Designing a minibinder for a Corynebacterium HNH endonuclease family protein

The target, an HNH endonuclease family protein from Corynebacterium, or possibly one domain of it: MRGPRGVIQDLYTGERIDAAVDELQIDHVFPLAAAWDMGAATWPRAKAEDFANDPLNVVAVSAAANQDKSDALPAAWMPPYHRHRCWYSQRLAAVSARYQLALSQPDITRMKRSCWVSEVLGLSLKSQFALSYPVGHPQRGQRGRPRRDVSTTQ

The starting binder, our first baseline: MSKKIKLTSEQRKGLEEILGVLAKWLMALNEEEAKNEGSDSEILERIRKRMEEVLYMIDVVMDKLE

Every structure and every effect on binding described here comes from a computer prediction, not from an experiment.

1. What do Leu26Ile, Met27Lys and Met62His do to a binder whose Leu26 rests on the target's Leu121, Met27 on its Val120 and Leu121, and Met62 on its Arg113 and Trp116? Predicted binding is far weaker, and the variant cannot be placed reliably on the target. Three nonpolar contacts change together, so no single mutation can be blamed.

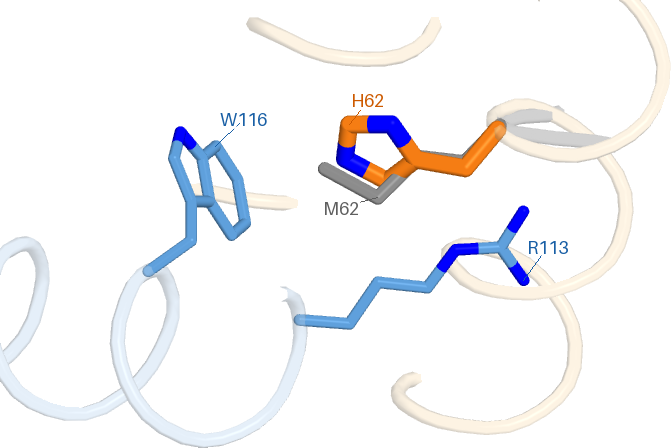
Met62His near the target's Arg113 and Trp116, overlaid on the baseline pose, with the old side chain gray, the new one orange and target residues blue. Each close-up shows one of several predicted models, with close polar atoms joined by dashes; a bond that most other predictions lack is treated as absent in the text.

2. Binder Ile58 and Met62 lie against the target's Trp116, and Glu66 forms a salt bridge with its Arg113. How do Ile58Val, Met62Ile and Glu66Pro fare? Computed binding drops sharply, with no dependable binding mode. Shorter side chains may fail to cover the tryptophan, and proline cannot pair with arginine.

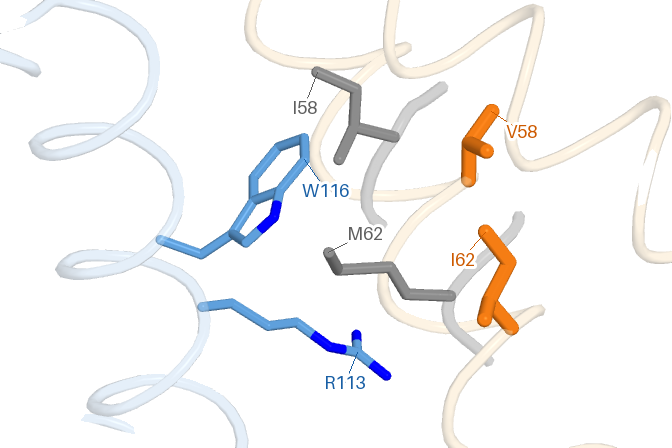
Met62Ile and Ile58Val near the target's Arg113 and Trp116, overlaid on the baseline pose.

3. What about Ala34Tyr, Glu52Leu and Met62Trp, given that Ala34 grazes the target's Arg83, Glu52 pairs with its Arg85, and Met62 meets its Arg113 and Trp116? This variant scores far below the baseline, and its position is uncertain. A charge pair is removed, and the added rings may not fit.

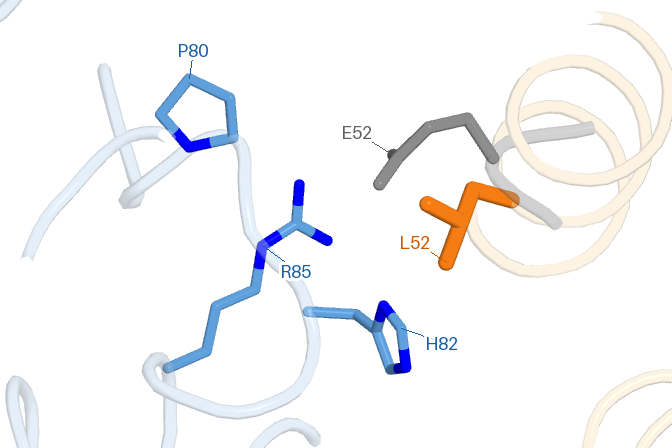
Glu52Leu near the target's Pro80, His82 and Arg85, overlaid on the baseline pose.

4. Binder Ala23 just brushes the target's Trp116 and Val120, while Met62 lies on that same tryptophan. What follows from Ala23Asp and Met62Arg? They are predicted to impair binding severely, leaving no clear docking position. Both bring charge to a nonpolar patch, and Arg62 might also repel the target's Arg113.

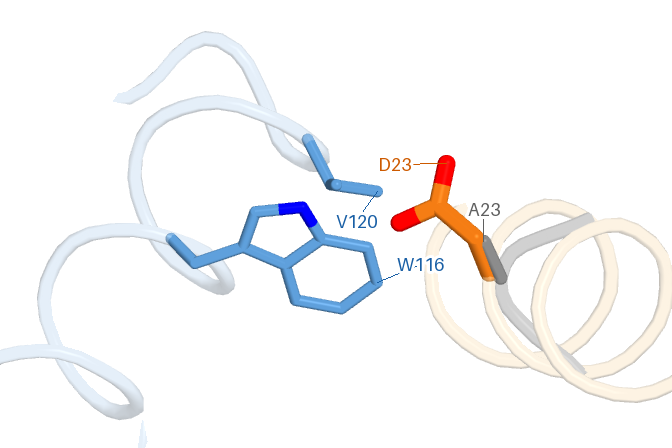
Ala23Asp near the target's Trp116 and Val120, overlaid on the baseline pose.

5. How does the binder respond to Arg48Ser, Leu55Lys and Asp63Ser, whose original residues contact the target's Tyr81, Val117 and Arg113, respectively? Predicted binding is much weaker and the complex is poorly defined. Plausible costs are a lysine charge facing valine and the loss of Asp63's salt bridge.

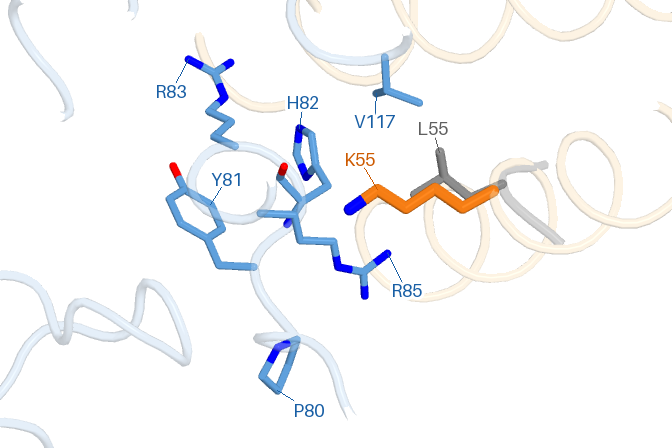
Leu55Lys near the target's Pro80, Tyr81, His82, Arg83, Arg85 and Val117, overlaid on the baseline pose.

6. And Ala34Gly, Leu55Ala and Asp63Trp, where the old side chains skim the target's Arg83, touch its Val117 and pair with its Arg113? Computed binding goes far down, without a trustworthy placement. Alanine may leave a gap where leucine sat, tryptophan offers no negative charge, and glycine can loosen a helix.

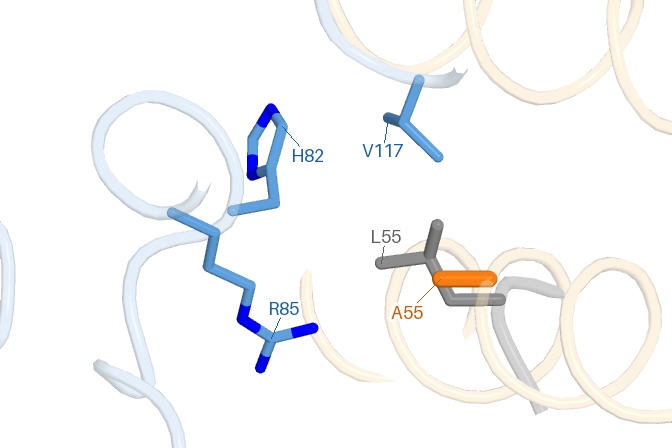
Leu55Ala near the target's His82, Arg85 and Val117, overlaid on the baseline pose.

7. Binder Glu33 forms a salt bridge with the target's Arg83, Leu55 touches its Val117, and Met62 its Arg113 and Trp116. What do Glu33Lys, Leu55Phe and Met62Gln bring? The variant scores well below the baseline and finds no convincing fit. The charge reversal probably turns attraction into repulsion, though altered packing could matter as much.

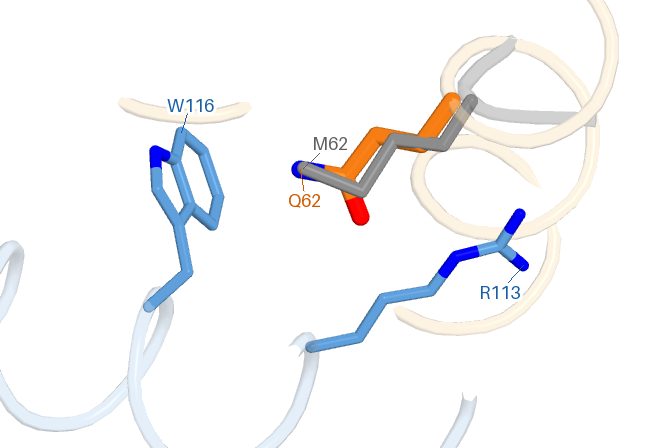
Met62Gln near the target's Arg113 and Trp116, overlaid on the baseline pose.

8. What happens with Asn30Lys and Met62His, when Asn30 hydrogen-bonds to the target's His82 and Arg83 and touches its Leu121, and Met62 covers its Trp116? Predicted binding falls steeply, and the arrangement is again unresolved. Losing methionine's flexible nonpolar contact could explain it, although Asn30's bonds may also count in this pose.

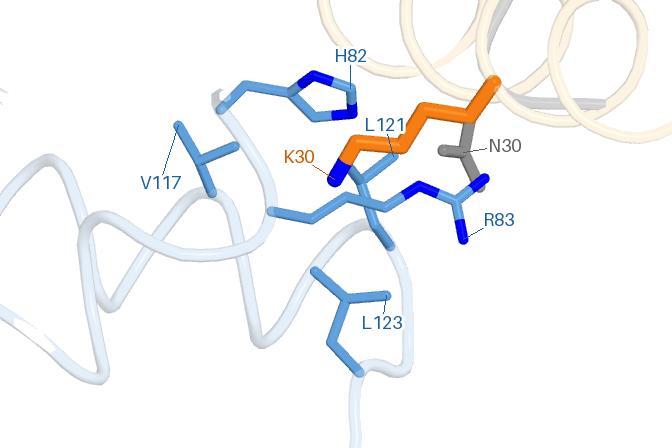
Asn30Lys near the target's His82, Arg83, Val117, Leu121 and Leu123, overlaid on the baseline pose.

9. Consider Ala23Leu, at the fringe of the target's Trp116 and Val120, with Met62Asp, against its Arg113 and Trp116. Which way does binding move? The computed value goes down a long way, and no reliable complex emerges. Aspartate could attract the arginine but is probably a poor neighbor for tryptophan, and leucine may crowd the site.

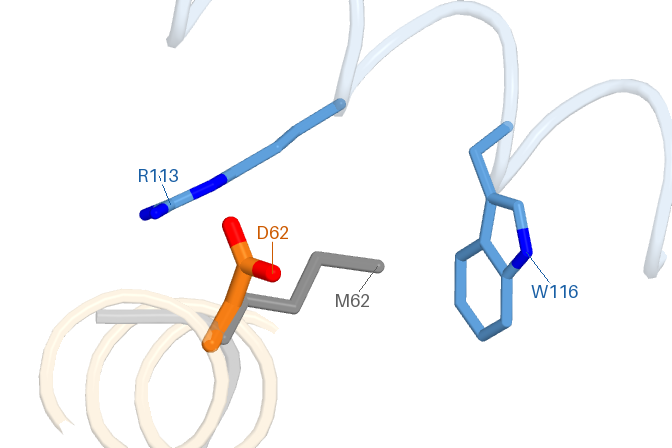
Met62Asp near the target's Arg113 and Trp116, overlaid on the baseline pose.

10. Binder Gly20 makes no lasting contact, Met27 touches the target's Val120 and Leu121, and Arg48 leans on its Tyr81. What do Gly20Met, Met27Lys and Arg48Asp do? Predicted binding is far stronger, and this variant becomes the baseline. The binder shifts: Met20 reaches the target's Trp116, Lys27 retains contact with its Leu121, and Asp48 hydrogen-bonds to its Gln9 and Tyr81 and forms a salt bridge with its Arg83. Binder Leu26 gains the target's Val117 and Leu125, and Met51 gains its Arg83, while Asn30 loses its side-chain hydrogen bonds. More cover for the tryptophan and better charge matching are likely reasons, but the credit cannot be divided.

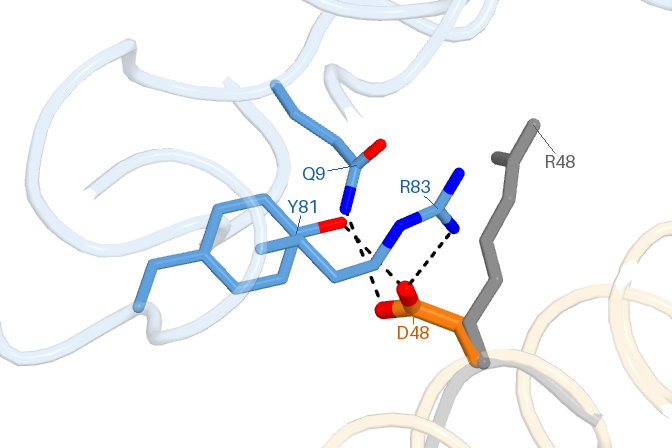
Arg48Asp with the target's Gln9, Tyr81 and Arg83, the old binder overlaid on the new pose.

11. Neither Gln11 nor Val61 of the binder consistently touches the target, so what comes of Gln11Glu and Val61Ile? They are predicted to improve binding, and both join the baseline. The new side chains also stay clear of the target, so contacts do not explain the gain.

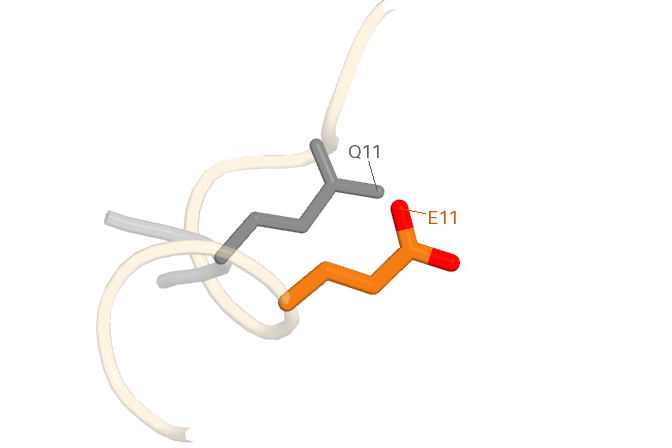
Gln11Glu, with no target residue close enough to draw.

12. What of Ser39Gly, in a binder loop off the interface, together with Tyr56Val, where tyrosine rests on the target's His82? Computed binding is essentially unchanged, and the baseline stays. Val56 still touches the histidine, suggesting that the ring is dispensable. Gly39 remains out of contact, while binder Glu37 now meets the target's Gln128.

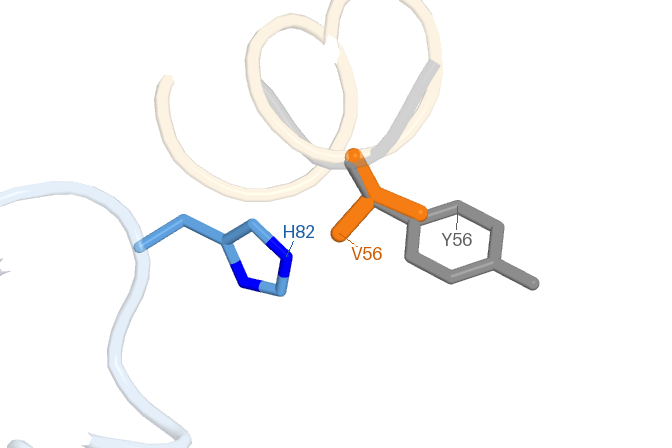
Tyr56Val beside the target's His82.

13. Binder Asp59 forms salt bridges with the target's Arg85 and Arg113, and Met62 lies against its Arg113 and Trp116. How do Asp59Thr and Met62Asp compare? The variant scores far below the baseline. Asp62 makes a salt bridge and a backbone hydrogen bond with Arg113 but leaves Trp116, and Thr59 only skims the target's His82 and Arg85. Binder Met20 also loses Trp116, and Leu26 loses the target's Leu121. The new charge pair apparently cannot repay the lost bridges and packing.

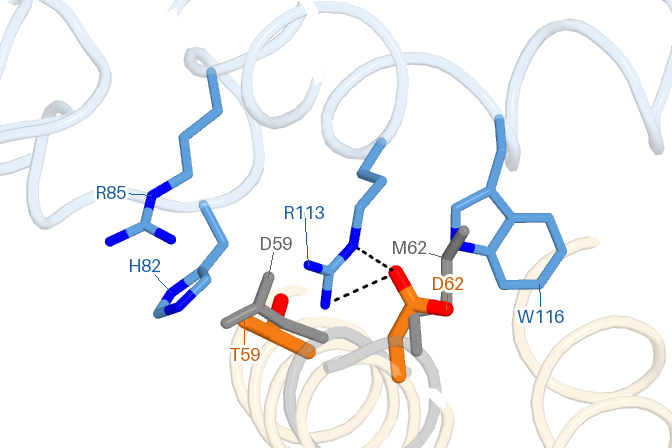
Asp59Thr and Met62Asp with the target's His82, Arg85, Arg113 and Trp116.

14. Do Ala34Glu and Val60Ile matter, at two binder positions with no regular target contact in this pose? Predicted binding hardly moves, and neither is kept. Both new side chains remain away from the target, which probably explains the tolerance.

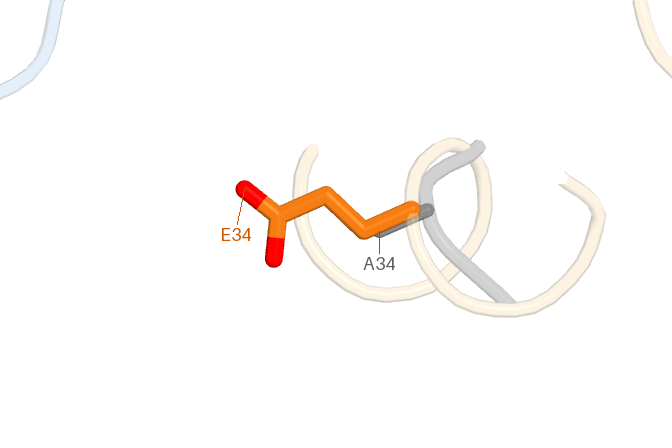
Ala34Glu, with no target residue near enough to show.

15. Binder Lys27 touches the target's Leu121, and Glu45 grazes its Arg16. What is the effect of Lys27Phe and Glu45Trp? Computed binding goes down. Yet Phe27 contacts the target's Leu121 and Leu123, Trp45 spreads over its Val7, Gln9, Arg16 and Phe129, and binder Glu42 pairs with Arg16. Meanwhile binder Leu26 trades the target's Leu121 and Leu125 for Leu123, so the bulky rings may disturb a better existing fit.

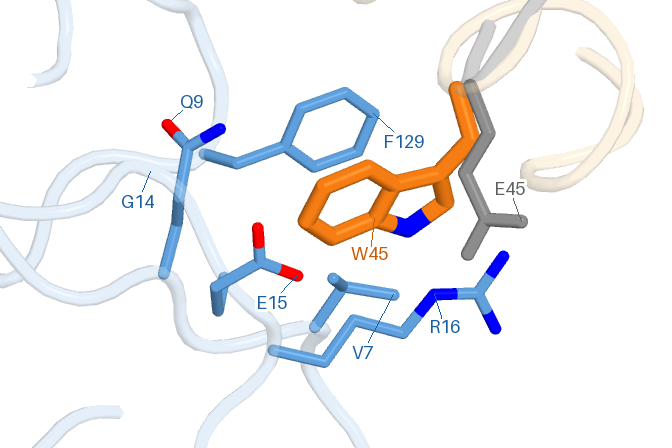
Glu45Trp with the target's Val7, Gln9, Gly14, Glu15, Arg16 and Phe129.

16. What do Asp48Trp and Glu66Ala do, given that Asp48 bonds to the target's Gln9, Tyr81 and Arg83, and Glu66 pairs with its Arg113? They are predicted to impair binding greatly. Trp48 merely rests on Arg83, and Ala66 loses contact. Binder Ala23 gains the target's Trp116, but Leu26 and Met51 lose its Leu125 and Arg83, respectively. Removing acidic partners from both ends of the interface is the likely cause.

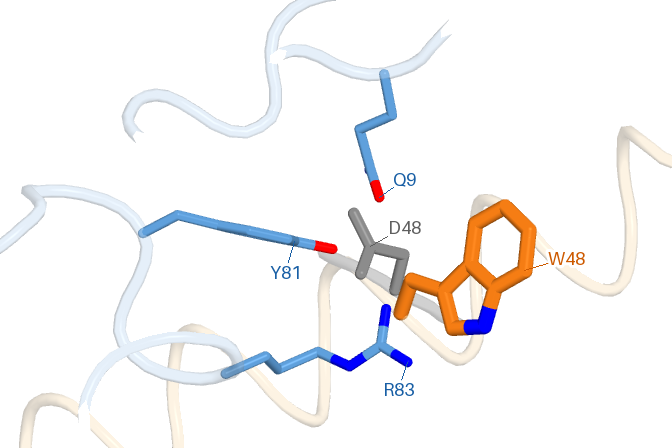
Asp48Trp with the target's Gln9, Tyr81 and Arg83.

17. Binder Leu19 and Ile58 both contact the target's Trp116, Ile58 also meets its Val117, and Tyr56 touches its His82. How do Leu19Ala, Tyr56Met and Ile58Arg fare? Predicted binding is far weaker, with no credible placement. Since position 56 tolerated valine, suspicion falls on the reduced cover at 19 and the charge at 58.

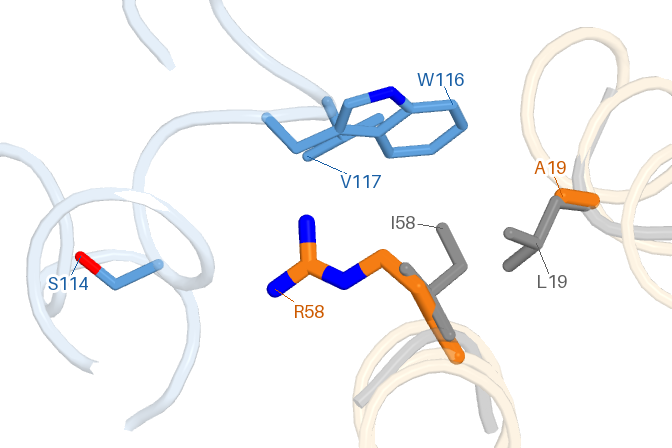
Ile58Arg and Leu19Ala near the target's Ser114, Trp116 and Val117, overlaid on the baseline pose.

18. In the current pose, binder Asn30 brushes the target's Leu123, Ser124 and Leu125, Glu53 has no stable partner, and Tyr56 touches its His82. What do Asn30Lys, Glu53Asp and Tyr56Val yield? The variant scores about level with the baseline and is not adopted. Lys30 lies against Leu123 and Leu125 but approaches the target's positive Arg83, effects that may cancel. Val56 keeps the histidine contact, and Asp53 makes none.

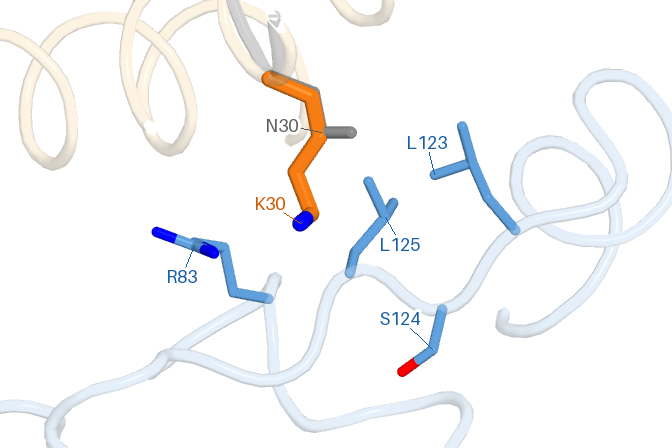
Asn30Lys with the target's Arg83, Leu123, Ser124 and Leu125.

The best design is variant 11, which carries Gln11Glu, Gly20Met, Met27Lys, Arg48Asp and Val61Ile. Its interface is modelled with confidence, and its predicted binding is far stronger than the starting binder's.

Its sequence: MSKKIKLTSEERKGLEEILMVLAKWLKALNEEEAKNEGSDSEILERIDKRMEEVLYMIDVIMDKLE

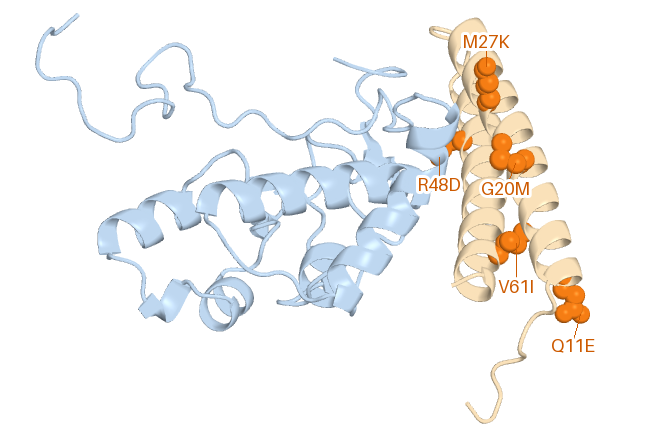
The final complex, with the target pale blue, the binder pale orange and side chains that differ from the start as orange spheres.

The predictions favor nonpolar side chains over the target's Trp116, Val117, Leu121 and Leu125, supplied by binder Leu19, Met20, Leu26, Leu55, Ile58 and Met62. Every variant replacing Leu55, Ile58 or Met62 scores far below its baseline, although always with other mutations present.

They also favor acidic partners for the target's arginines: binder Glu33 and Asp48 for Arg83, Asp59 for Arg85, and Asp59, Asp63 and Glu66 for Arg113. Binder Asp48 and Glu52 add hydrogen bonds around the target's Gln9, Tyr81 and His82. In the final pose, binder positions 30, 34, 39, 53, 56 and 60 appear more forgiving. The computed results argue against removing those acids, shrinking or charging the side chains around the target's Trp116, and adding large rings that gain contacts while unsettling the existing packing.